# Designing a nanobody against a sulfur carrier protein

How does a binder grip a surface where oily side chains, exposed backbone and charges lie side by side? It has to cover the nonpolar patches without stranding polar groups away from water. Here the target is the molybdopterin synthase sulfur carrier subunit from Bacteroidota, and the binder is a nanobody. All structures and outcomes below are computed predictions, not measurements.

Target sequence: MKLKILAFGITKDIFGTSQQEITIKDAITVQQLKSILEEEFPELKKLRSYFIAVNEEYAEEDRMITETDEIAIIPPVSGG

Starting nanobody: EVQLQASGGGFVQPGGSLRLSCAASGATSDIFQMGWFRQAPGKEREFVSAIISEGGVHHYYADSVKGRFTISRDNSKNTVYLQMNSLRAEDTATYYCAWLDLDSPDWEFSYWGQGTQVTVSS

Numbering runs sequentially along each chain, not by an antibody scheme. Mutations are always in the binder, and target residues are marked as such. Each mutant is built on, and compared with, the baseline: the best design so far.

## The binding loops around the target's F8 and P75

Q: Q33 rests on target P75, while D106 grazes target I10, K46 and L47. With Q to K at position 33 and D to I at position 106, would binding suffer?

A: Yes, predicted binding suffers badly, and no reliable pose emerges. A charge beside the nonpolar proline may be costly, but either mutation could be responsible.

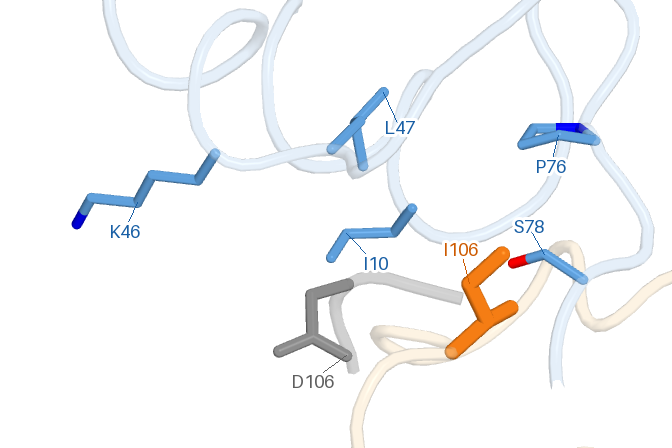
D to I at position 106, laid onto the baseline pose near target I10, K46 and L47, with the old side chain gray, the new orange and the target blue. Each close-up shows one of several predicted models, with close polar atoms joined by dashes; some don't hold up in repeat predictions, and the text doesn't count them.

Q: S110 hydrogen-bonds to the backbone of target S78. Which way does binding move with S to H at position 110, plus Q to V at position 33, beside target P75?

A: Neither way, in the prediction, so the baseline stays. V33 still covers the proline, while H110 finds no lasting partner. The serine's hydrogen bond seems dispensable.

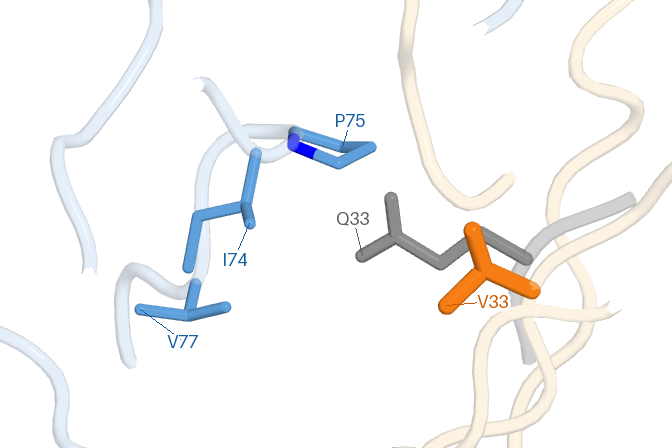
Q to V at position 33, with target I74, P75 and V77.

Q: W99 has no steady target contact; L102 lies against target P75 and pairs backbones with target I10. Is W to D at position 99, with L to K at position 102, enhancing, neutral or detrimental?

A: Strongly detrimental to predicted affinity, with no credible pose. Two hydrophobic side chains become charged, which might disturb both the packing on P75 and the shape of the CDR3 loop.

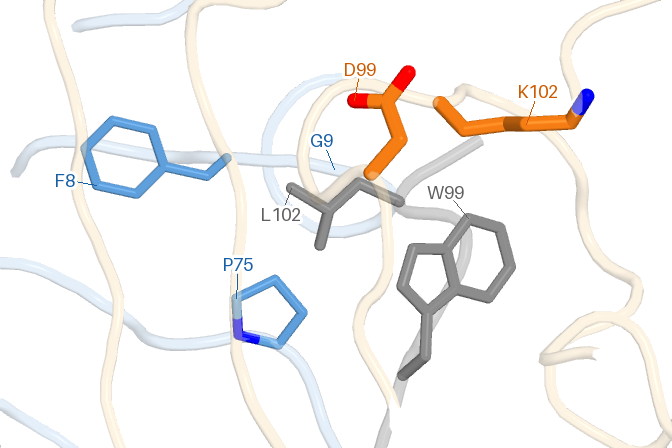
L to K at position 102 and W to D at position 99, with target F8, G9 and P75.

Q: H58, in CDR2, leans on target F8. Would H to Y at position 58 hurt binding?

A: No, it is expected to hold steady. The larger ring also reaches target L6, without evident benefit, and the mutation is set aside.

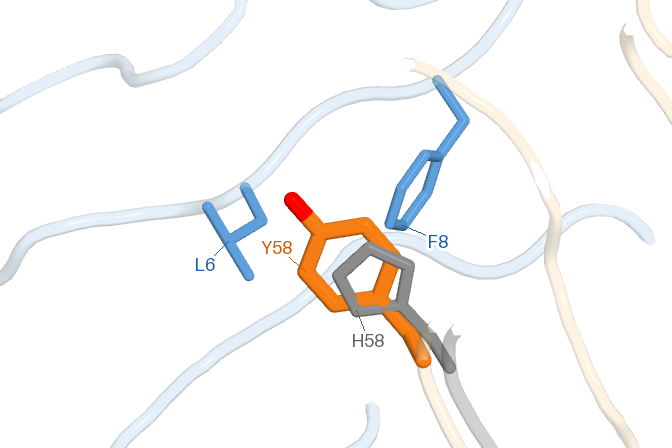
H to Y at position 58, with target L6 and F8.

Q: L100 touches target P75, and W107 spans target I10, T11, L47, P75 and P76. Where does binding go with L to S at position 100 and W to F at position 107?

A: Predicted binding stays about level, and the baseline stands. S100 loses contact, but F107 still meets target I10, L47 and P76. A smaller aromatic ring apparently suffices.

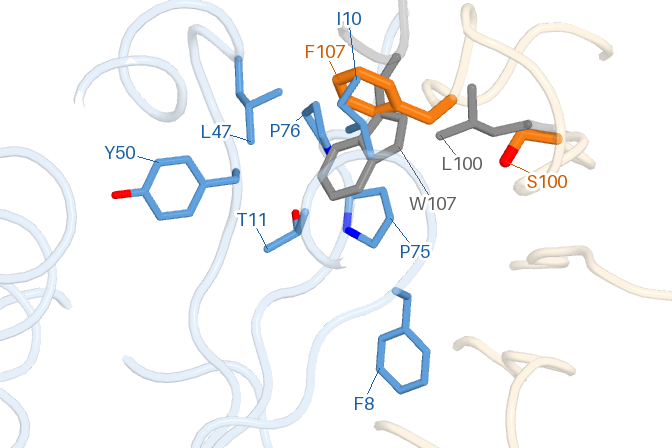
W to F at position 107 and L to S at position 100, with target I10, L47, P75 and P76.

## CDR3 and the target's helices

Q: D103 makes no steady contact, and P105 only brushes target I10. How would you classify D to Y at position 103 with P to Y at position 105?

A: Enhancing, by prediction, and this mutant becomes the baseline. Y103 covers target G9 and I10. Y105 lies against target I10, E43 and K46, hydrogen-bonds to E43 and pairs backbones with target R48. Tyrosine plausibly suits this mixed surface by offering both a ring and a hydroxyl, though neither mutation can claim the gain alone.

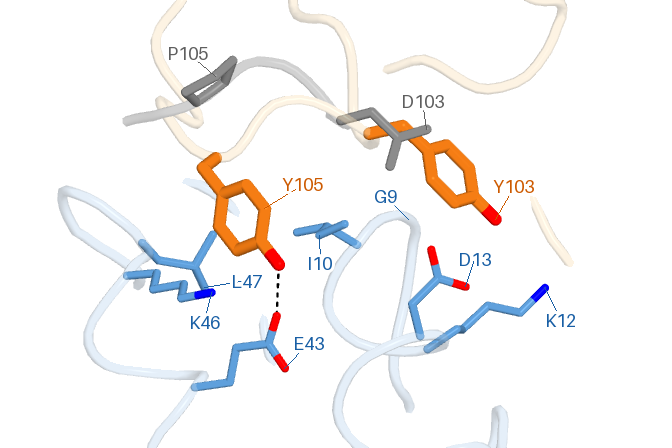
P to Y at position 105 and D to Y at position 103, with the old binder laid onto the new pose near target G9, I10, E43 and K46.

Q: Y103 now covers target G9 and I10, while S104 skims target I10 and L47. Would binding suffer from Y to D at position 103 and S to W at position 104?

A: Yes, severely in the model, which finds no dependable pose. The starting design tolerates D103, so crowding by tryptophan may add to the loss of the tyrosine.

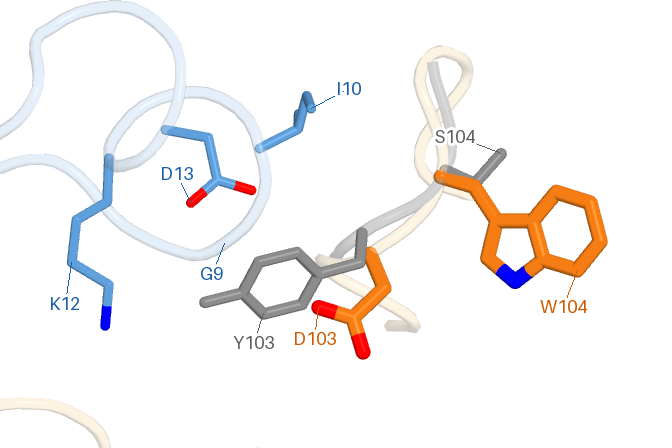
Y to D at position 103 and S to W at position 104, with target G9, I10, K12 and D13.

Q: Y105 engages target I10, E43, K46 and R48; F109 hardly touches target P76. In which direction do Y to S at position 105 and F to N at position 109 take binding?

A: Steeply downward, the model predicts, leaving no trustworthy pose. Removing two rings may cost both target coverage and internal support for the loop.

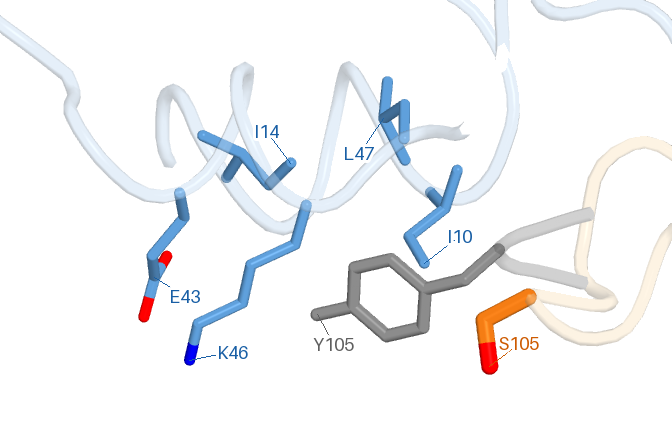
Y to S at position 105, with target I10, E43, K46 and L47.

Q: In this baseline, W107 nestles among target I10, T11, L47, Y50, I73, I74 and P75. Is W to S at position 107 enhancing, neutral or detrimental?

A: Detrimental to computed affinity. Serine touches only target P76, and the pose shifts. Since phenylalanine is tolerated in an earlier mutant, this largely hydrophobic hollow probably needs nonpolar bulk more than tryptophan specifically.

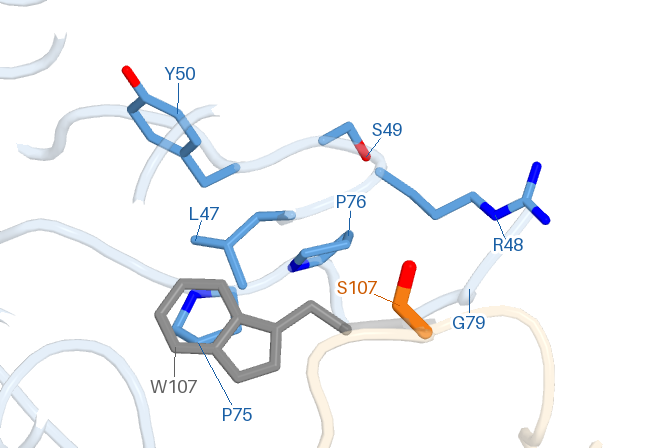
W to S at position 107, with target L47, Y50, P75 and P76.

Q: F109 sits at the fringe of target P76. Would F to Y at position 109 weaken binding?

A: No, predicted binding improves, and Y109 joins the baseline. It grazes target P76 and S78, while binder F37 gains contact with S78 and binder I52 leaves target I74. These small changes do not clearly explain the gain.

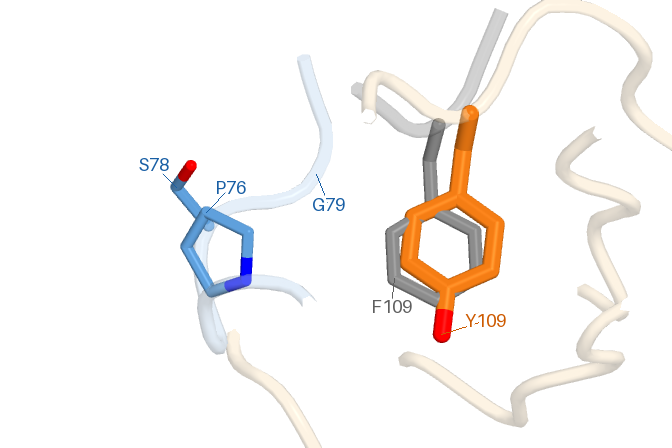
F to Y at position 109, with target P76, S78 and G79.

Q: Y103 here covers target G9, I10 and D13 and hydrogen-bonds to D13; D106 brushes target R48. Which way does binding go with Y to E at position 103 and D to L at position 106?

A: Downward, in the prediction. Neither new residue holds a contact, the pose moves, and binder F37 and R45 let go of target G79. Glutamate may be repelled by target D13, while leucine gives up a charge complementary to target R48.

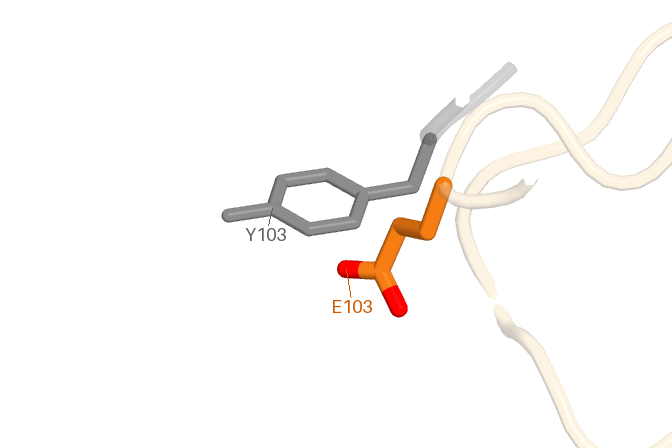
Y to E at position 103, with the old binder laid onto the new pose and no target residue near enough to draw.

Q: L102 contacts target I10 and P75, and D106 lies near target R48. How would you classify L to F at position 102 with D to Y at position 106?

A: Strongly detrimental, as modelled. F102 keeps its contacts and adds target F8 and G9, and Y106 meets target R48. However, binder Q33 loses target P75 and binder Y103 loses target I10, so the extra bulk may displace its neighbours.

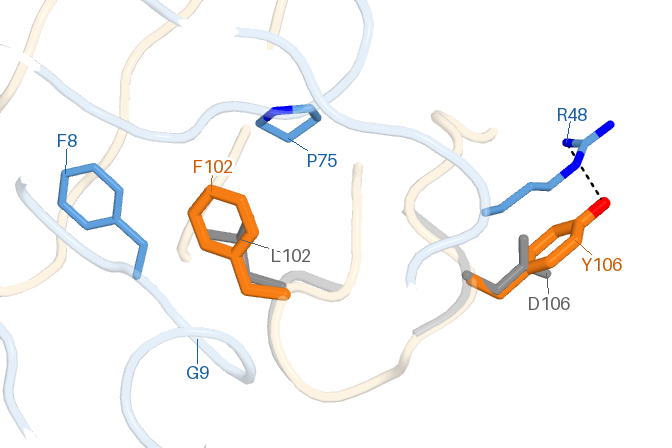
L to F at position 102 and D to Y at position 106, with target F8, G9, R48 and P75.

Q: L102 rests on target P75, and Y103 bonds to target D13. Would binding suffer with L to T at position 102 and Y to F at position 103?

A: Yes, the predicted loss is large. T102 retains the backbone bond to target I10 but leaves P75. F103, lacking a hydroxyl, keeps only target G9. Both losses may contribute.

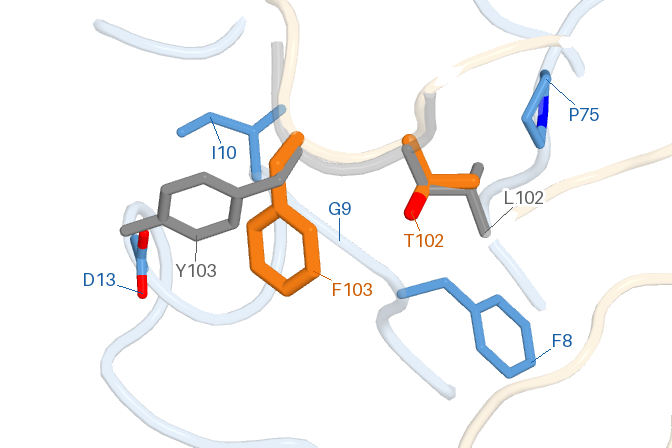
L to T at position 102 and Y to F at position 103, with target G9, I10, D13 and P75.

## CDR2 and CDR3 on either side of the target's G9

Q: V57 only skims target E56. Does V to T at position 57 move binding up or down?

A: Neither, by prediction, and it is not kept. Threonine is similar in shape and equally peripheral, so its hydroxyl probably has little to do.

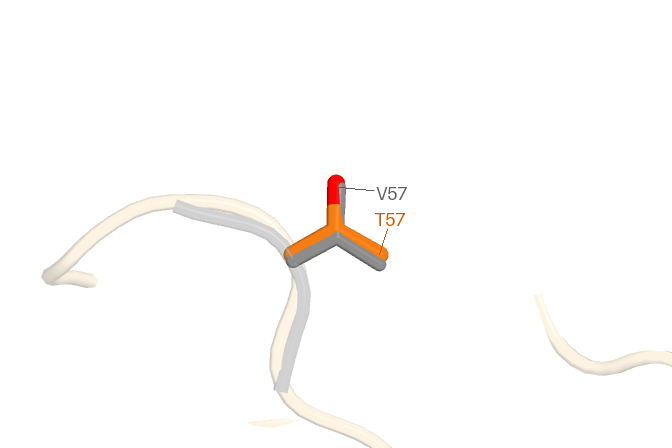
V to T at position 57, with no target residue near enough to draw.

Q: Y103 contacts target G9, I10 and D13. Is Y to Q at position 103 enhancing, neutral or detrimental?

A: Neutral for predicted affinity, so tyrosine stays. Glutamine touches target G9 and hydrogen-bonds to the backbone of target I10. That bond may compensate, suggesting that neither the ring nor the bond to D13 is essential.

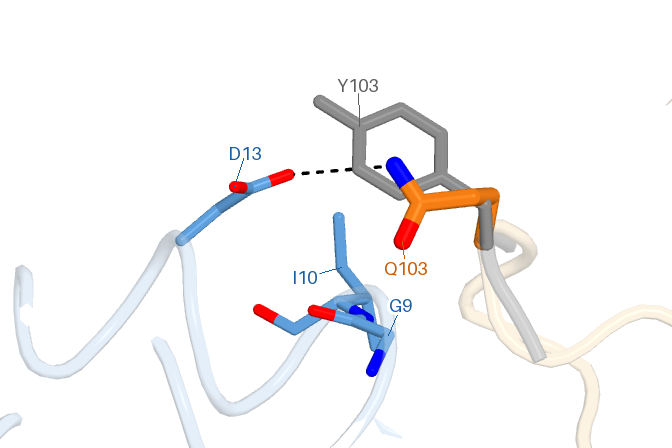
Y to Q at position 103, with target G9, I10 and D13.

Q: Y103 lies over target G9, I10 and D13, and W107 fills the hollow by target L47. Would Y to V at position 103 with W to N at position 107 harm binding?

A: Yes, expected binding falls sharply. Neither replacement keeps a steady contact, and binder Y105 slips off target E43. CDR3 appears to lose two anchors at once.

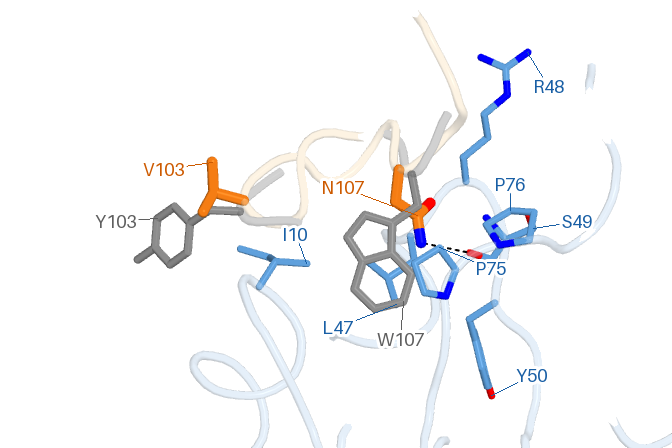
W to N at position 107 and Y to V at position 103, with target I10, L47, Y50 and P75.

Q: E54 touches target F8, bonds to the backbone of target G9 and forms a salt bridge with target K12; H58 also touches F8. Which way does binding move with E to D at position 54 and H to Y at position 58?

A: Upward, in the prediction, and both mutations are kept. D54 preserves all those interactions, binder Y58 spreads over target L6, F8, E56 and A72, and binder Y61 pairs backbones with target E56 and Y58. Tyrosine at 58 alone is neutral on the starting design, so the shorter acid may help it settle, or the intervening CDR3 mutations may matter.

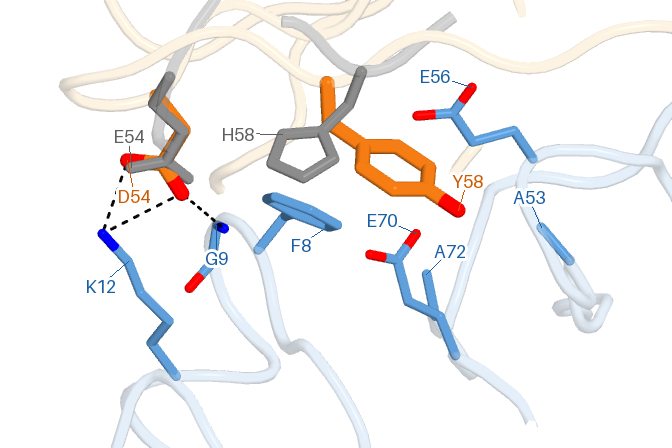
H to Y at position 58 and E to D at position 54, with target F8, G9, K12, E56 and A72.

## What this target wants

That mutant is the best overall, with a confidently modelled interface and far better predicted binding than the start. It carries D54, Y58, Y103, Y105 and Y109.

Final nanobody: EVQLQASGGGFVQPGGSLRLSCAASGATSDIFQMGWFRQAPGKEREFVSAIISDGGVYHYYADSVKGRFTISRDNSKNTVYLQMNSLRAEDTATYYCAWLDLYSYDWEYSYWGQGTQVTVSS

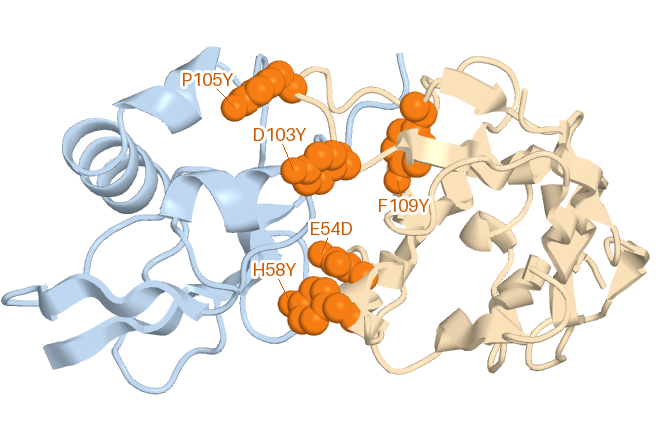
The final complex, with the target pale blue, the binder pale orange and side chains that differ from the start as orange spheres.

The predictions favor a CDR3 wrapped around target I10 and P75. That means an aromatic ring at binder position 107, leucine at 102, tyrosine or glutamine at 103, tyrosine at 105 reaching target E43, and tyrosine at 109. In CDR2, they favor aspartate at 54, facing target K12, together with tyrosine at 58 over target F8. The framework, never mutated here, completes the modelled interface: F37, R45, F47 and W112 meet the target's tail around V77 and G79, while Y60, Y61 and K66 engage its E56 region. Binder positions 57, 100 and 110 appear more forgiving.

The predictions argue against small polar residues at 107. Acids at 103, replacements for L102 and hydrophobic replacements for D106 also fare poorly, though only paired mutations support those warnings. Throughout, they favor a side chain that fits its patch over one that merely touches more of the target.